A methionine, projecting from a helix between a valine and an aspartate, marked this site on the SMI1/KNR4 family protein from Porphyromonas. Nearby lay a serine-rich loop and a second loop bearing another methionine.

Target sequence: MELDRIKELAIYLSGGNSYVEIYPQYGKLTILRNIGKIPGECDAQYVDFLCFSNGLKAYDYVFYGFKSKELRPYMHENIGDLWVMDCMLAGTFWGFGASSSGYNFGYVKKKDTQGNHYIGFYDMSYPEEVTLIASSFNIFMWKFLSGVKVAIKEGADIPILDAAWFHGIGESYYHDEELFSSEEAGRDFRYEL

Starting minibinder, 63 residues: DILEILRKKLERIGFNDEEIDEILKETIELVEKDPDISFGEENLTEVLRLAAKVAKKYLAKKQ

Nothing here was measured: the structures were computed, and every statement about binding rests on a prediction for the modelled interface.

Below, residues numbered up to 63 belong to the binder, and higher numbers to the target. The binder's third helix ran from the target's Ser100 loop past Met124 to Asp81, Val84 and Met85, while its first helix reached Asp86 and Ser125. Each candidate was built from, and compared with, the best design so far, called the parent sequence.

Candidate 1 combined L10E, R49K and K56F. Leu10 had rested on Met85, Arg49 had bonded to Asn78 and Asp81, and Lys56 had paired with Asp81 while lying against Val84. The predicted loss was large, and no reliable binding mode emerged. Placing an acid beside Met85 while removing a positive charge near Asp81 may have been costly.

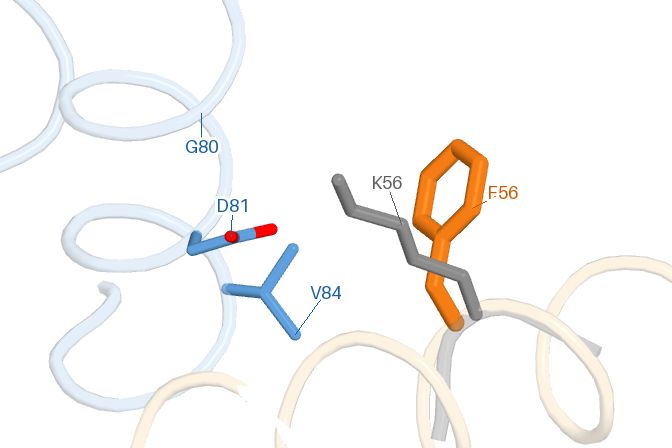
K56F overlaid on the parent's pose near Gly80, Asp81 and Val84, with the old side chain gray, the new one orange and target residues blue. These views use one predicted model apiece and draw its polar contacts as dashes; only those that persist from model to model count as bonds in the text.

Candidate 2 carried L6E, R49H and K56R. Leu6 had only grazed Met85, whereas Arg49 and Lys56 both formed salt bridges with Asp81. It was predicted to bind far more weakly and could not be placed with confidence. Histidine, shorter and mostly uncharged, was probably a poor substitute for Arg49, though the replacements could not be separated.

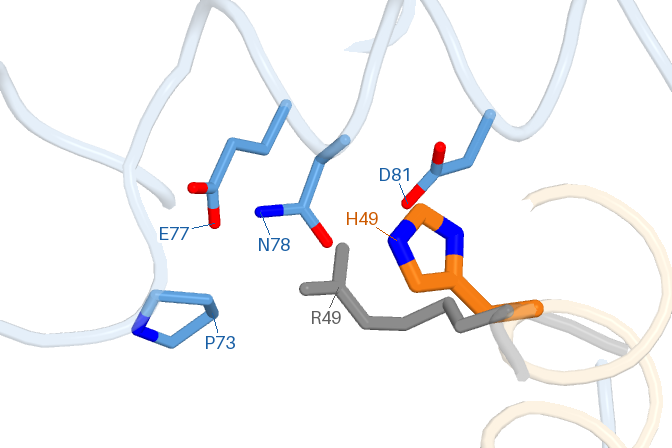
R49H overlaid on the parent's pose near Glu77, Asn78 and Asp81.

In candidate 3, L44P and K56M altered the leucine whose backbone bonded to that of Ser100 and the lysine paired with Asp81. The predicted effect was negative. Pro44 still touched Ser101 and Met124, and Met56 still touched Val84, but both polar links were gone. Proline has no amide hydrogen to donate and methionine no charge, so either could have contributed.

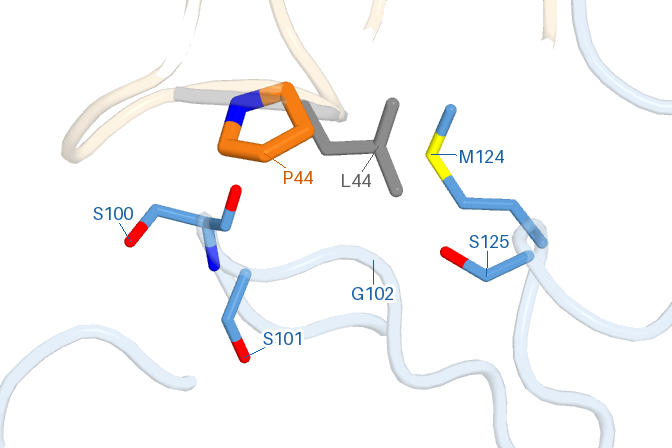
L44P beside Ser100, Ser101 and Met124.

Candidate 4 introduced R12N, T45Q and A51Y. Arg12 had contacted Pro127 and Glu128, Thr45 had hydrogen-bonded to the backbone of Ser99, Ser100 and Gly102, and Ala51 had sat against Met85. A large predicted loss followed, with no trustworthy pose. Glutamine may have been too long for threonine's niche, or tyrosine too bulky for alanine's.

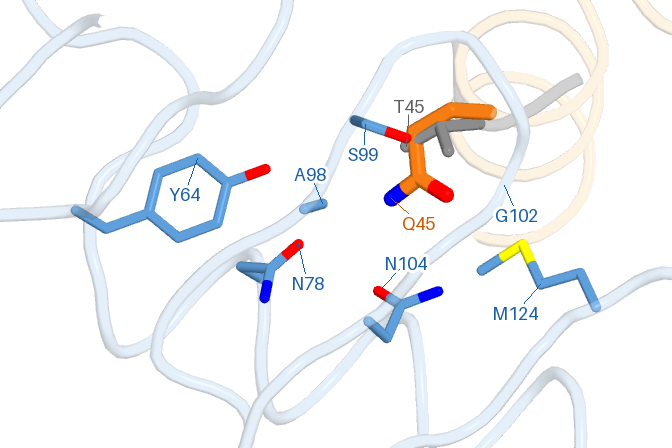
T45Q near Ala98, Ser99 and Gly102.

Candidate 5 tested I5K, I13V and E42D. Ile5 had leaned on Ser125, Ile13 had brushed Val84 and Met85, and the backbone of Glu42 had bonded to Ser100. These replacements were predicted to weaken binding. Yet Lys5 added a hydrogen bond to Ser125, Asp42 kept its backbone bond, and Val13 still brushed Val84, so the contacts offered little explanation.

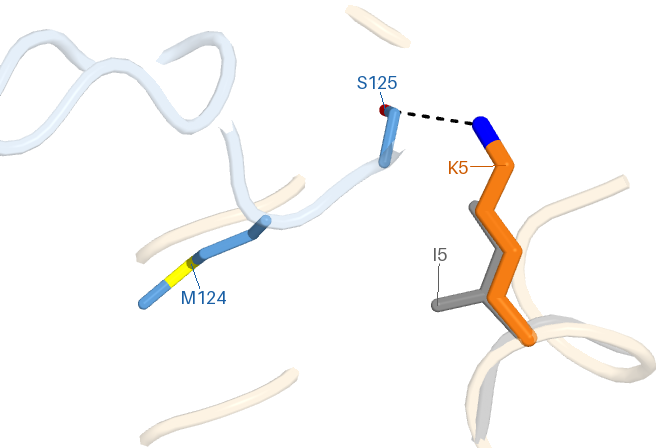
I5K beside Met124 and Ser125.

Candidate 6 brought together K9M, E42L and L44T. Lys9 had lain on Met85 and bonded to Asp86 and the Met124 backbone, while Glu42 and Leu44 had held Ser100. The result was a predicted loss. Met9 kept only the Met85 contact and Leu42 left the target. Thr44 still bonded to Ser100, but neighboring Thr45 lost part of its hold on that loop. The thinner polar network was a likely cause.

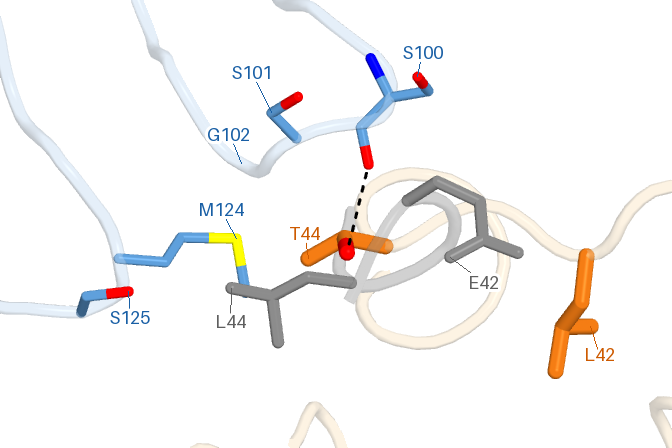
L44T and E42L near Ser100, Gly102 and Met124.

Candidate 7 paired E41A with K56R. Glu41 had skimmed Ser100 and Ser101, and Lys56 had contacted Asp81 and Val84. It was predicted to bind more tightly and became the parent sequence. Arg56 retained those contacts and added a hydrogen bond to the Gly80 backbone, as its broad guanidinium group allows. That plausibly helped, though so might removing an acid near an acidic target.

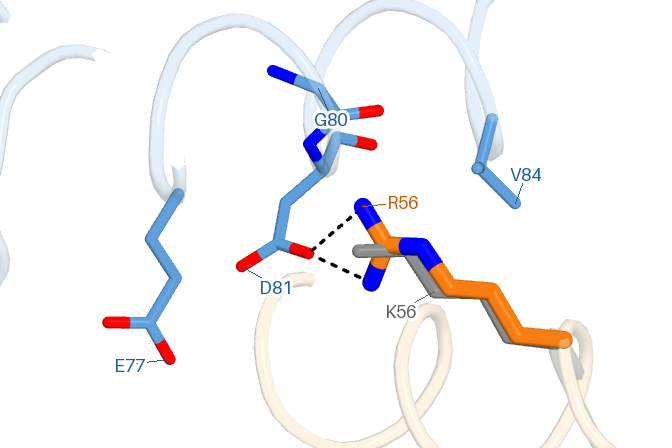
K56R with Gly80, Asp81 and Val84.

Candidate 8 made the replacements R12S, R49Q and A51L. In the new parent, Arg12 touched Pro127, Arg49 lay along Pro73 and Asp81 and paired with Glu77, and Ala51 met Met85. The predicted effect was strongly negative, leaving no dependable pose. Lost charge at position 49 and crowding at 51 were both plausible causes.

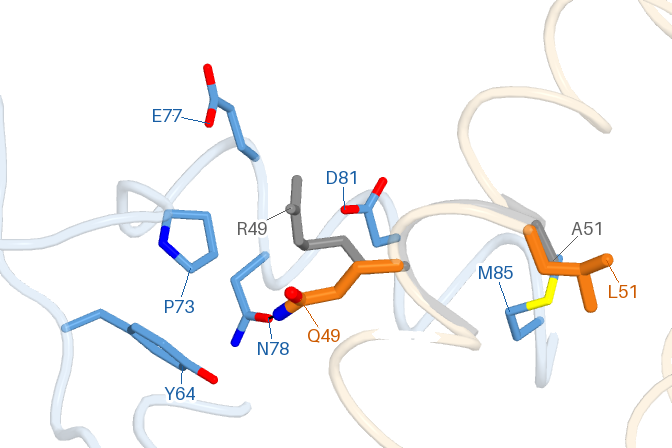
R49Q and A51L near Pro73, Glu77, Asp81 and Met85.

Candidate 9 contained N43H and K53E. Asn43 had been marginally in contact with Ser100, and Lys53 with Glu77 and Asp81. Predicted binding was essentially unchanged, and the parent was kept. His43 stayed peripheral and Glu53 made no lasting contact, which probably explained why a charge reversal was tolerated.

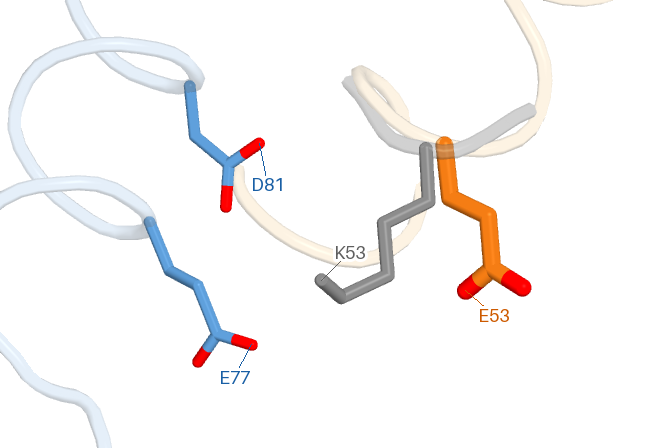
K53E near Glu77 and Asp81.

Candidate 10 combined I13F, K53Q and R56K. Ile13 and Lys53 had only fringe contacts, whereas Arg56 engaged Gly80, Asp81 and Val84. It was predicted to bind more weakly. Phe13 reached Val84 and Cys87, but Lys56 lacked the Gly80 bond, consistent with a preference for arginine there.

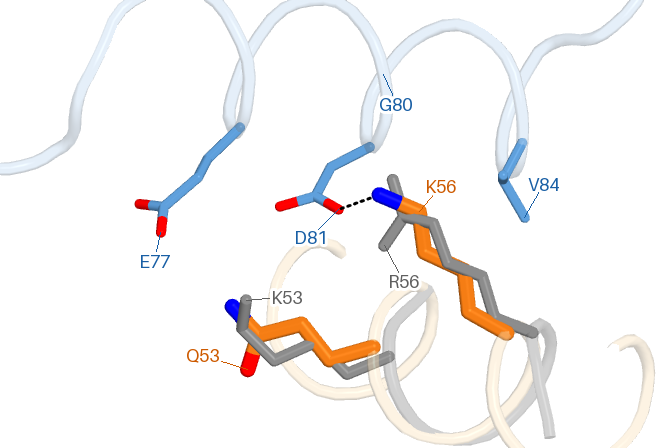
R56K and K53Q near Gly80, Asp81 and Val84.

In candidate 11, K9Y and E42D replaced the lysine bridging to Asp86 and the glutamate whose backbone met Ser100. The predicted loss was large. Asp42 kept its bond, and Tyr9 gained contacts with Tyr122 and Pro127 but could not form the salt bridge. Although Arg12 now paired with Asp86, a charge at position 9 may have mattered more. E42D, shared with candidate 5, also remained suspect.

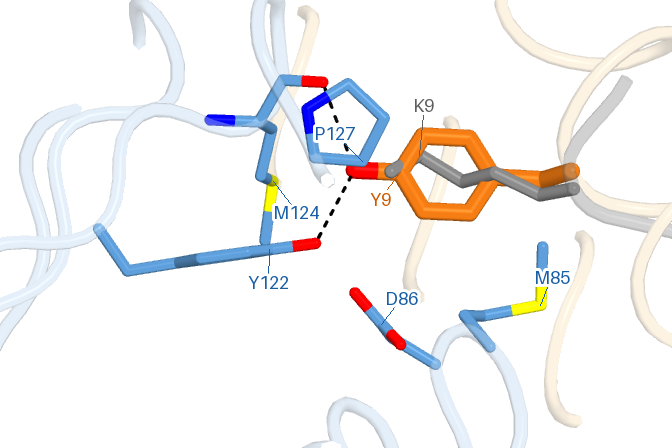
K9Y among Met85, Asp86, Tyr122, Met124 and Pro127.

Candidate 12 carried L44E, K53L and R56K. Leu44 had bonded to Ser100 and nestled among Ser101, Gly102, Met124 and Ser125; Lys53 was peripheral, and Arg56 bonded to Gly80 and Asp81. The combination was predicted to weaken binding severely, and no convincing pose was found. Burying a carboxylate against Met124 may have compounded the loss of arginine.

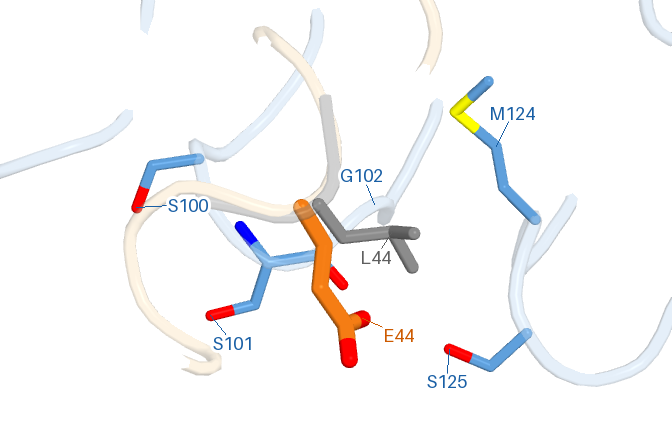
L44E overlaid on the parent's pose near Ser100, Gly102 and Met124.

Candidate 13 introduced F39L, A41I and A55V. Phe39 had no persistent target contact, Ala41 skimmed Ser100 and Ser101, and Ala55 hardly reached Val84. A predicted gain made this the parent sequence. Leu39 stayed off the target and Ile41 remained marginal, but Val55 packed against Val84 and Met85. Fuller coverage of that nonpolar patch was the likeliest reason.

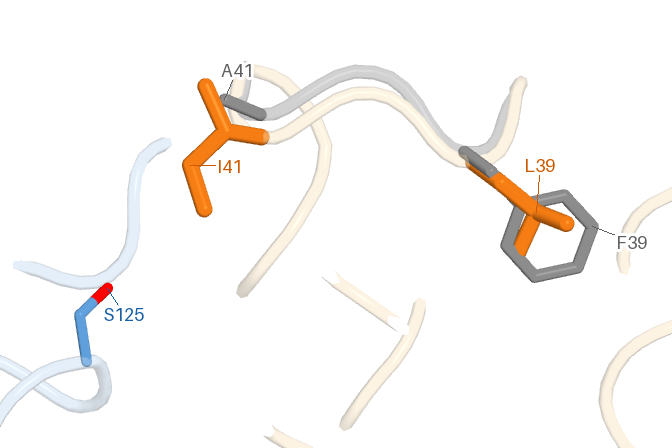
A41I and F39L, shown with Ser125.

Candidate 14 tested I41A and K53E, where Ile41 had grazed Ser100, Ser101 and Ser125, and Lys53 had no steady partner. The predicted effect was neutral, so the parent stood. Ala41 no longer reached Ser125 and Glu53 remained unengaged, suggesting that Ile41 had contributed little to the preceding gain.

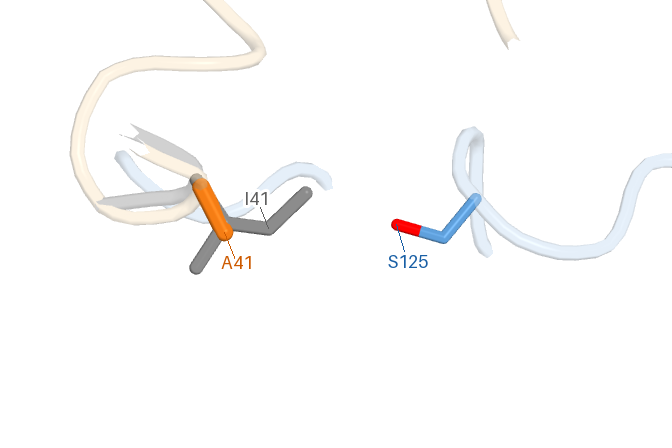
I41A near Ser125.

Candidate 15 combined L10N, L44A and A52V. Leu10 had brushed Met85, Leu44 had contacted Ser100, Ser101 and Met124, and Ala52 had fitted against Asp81, Val84 and Met85. The prediction was for weaker binding. The new residues kept the same partners, but Ala51 lost Met85 and Arg56 lost Gly80. Valine may have nudged the helix outward, and alanine would cover less of Met124.

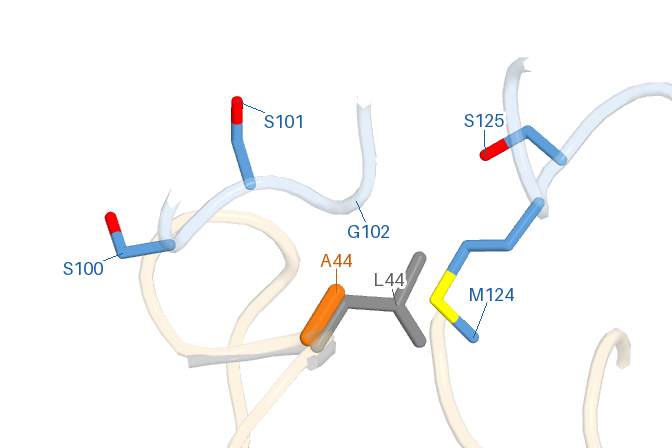
L44A beside Ser100, Ser101 and Met124.

Candidate 16 carried R12H, L48Y and R49I. Arg12 had been at the rim, Leu48 on Met124, and Arg49 against Pro73, Asn78 and Asp81. The predicted effect was negative. Tyr48 added contacts with Met85 and Asp86, but Lys9 lost its packing on both methionines, His12 disengaged and Ile49 scarcely reached Asp81. Crowding of Lys9 or removal of Arg49 could each have been responsible.

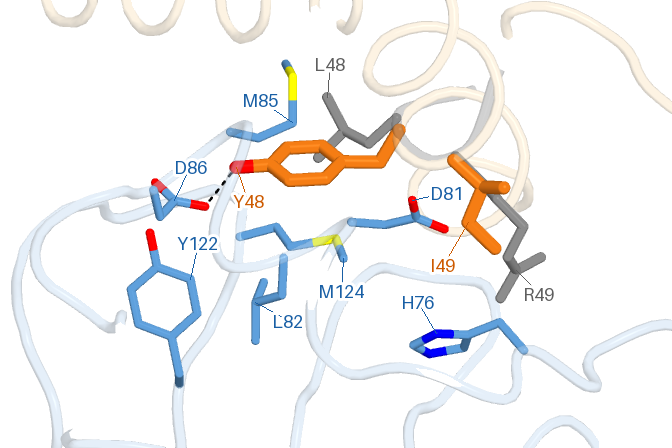
L48Y and R49I near Asp81, Met85, Asp86 and Met124.

Candidate 17 paired E42K with L48N. Glu42 had bonded to Ser100 through its backbone, and Leu48 had rested on Met124. There was no appreciable predicted change, and the parent was retained. Lys42 kept the bond, which needed no particular side chain. Asn48 touched both Met85 and Met124, perhaps offsetting Lys9's lost contacts with Met124.

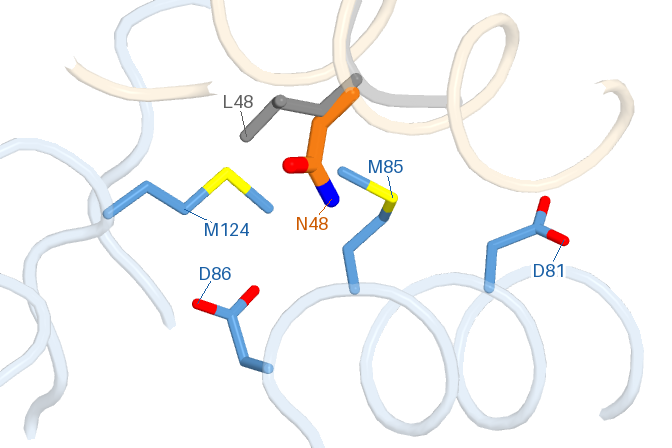
L48N near Met85, Asp86 and Met124.

Candidate 18 joined E4D, L48N and L50Y. Of the old residues, only Leu48 had steadily touched the target, at Met124. This candidate was predicted to bind more tightly and became the parent sequence. Asn48 again spanned both methionines, and this time Lys9 kept its bond to the Met124 backbone. Asp4 and Tyr50 made no steady target contact, and L48N had brought no gain alongside E42K, so the cause remained unclear.

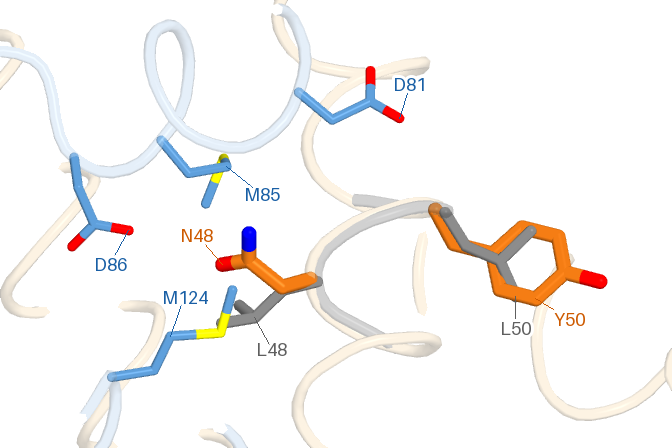
L48N and L50Y, shown with Asp81, Met85 and Met124.

Candidate 18 was the best design overall, with a confidently modelled interface and a large predicted gain over the start. It carried E4D, F39L, E41I, L48N, L50Y, A55V and K56R.

Final sequence: DILDILRKKLERIGFNDEEIDEILKETIELVEKDPDISLGIENLTEVNRYAAKVVRKYLAKKQ

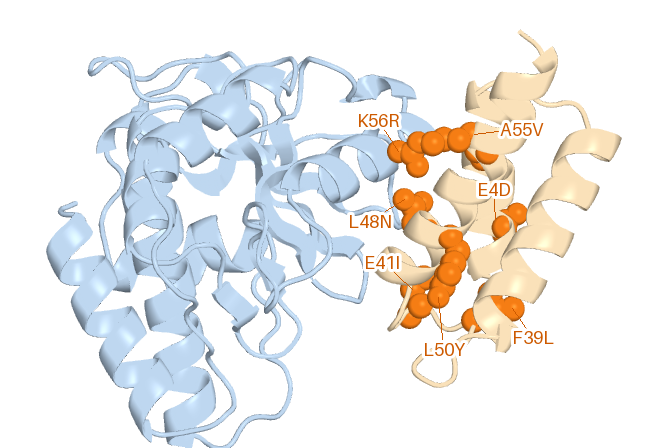
The final complex, with the target pale blue, the binder pale orange and the side chains that differ from the start as orange spheres.

Taken together, the predictions favored long, positive side chains facing the target's acids: Lys9 at Asp86, and Arg49 and Arg56 at Asp81, with additional hydrogen bonds to the Met124 backbone, Asn78 and Gly80, respectively. Over Val84 and Met85 they favored compact nonpolar residues, alanine at 51 and 52 and valine at 55. The Ser100 loop was best served by backbone bonds from positions 42, 44 and 45, with leucine at 44 covering Met124 and threonine at 45 reaching into the loop. Position 48 accepted leucine or asparagine, and positions 41 and 53 appeared tolerant.

Because replacements always came in groups, the cautions were inferences. The predictions disfavored candidates that removed Lys9 or Arg49, returned Arg56 to lysine, enlarged Ala51 or Ala52, or replaced Leu44 or Thr45, even where new contacts appeared in exchange.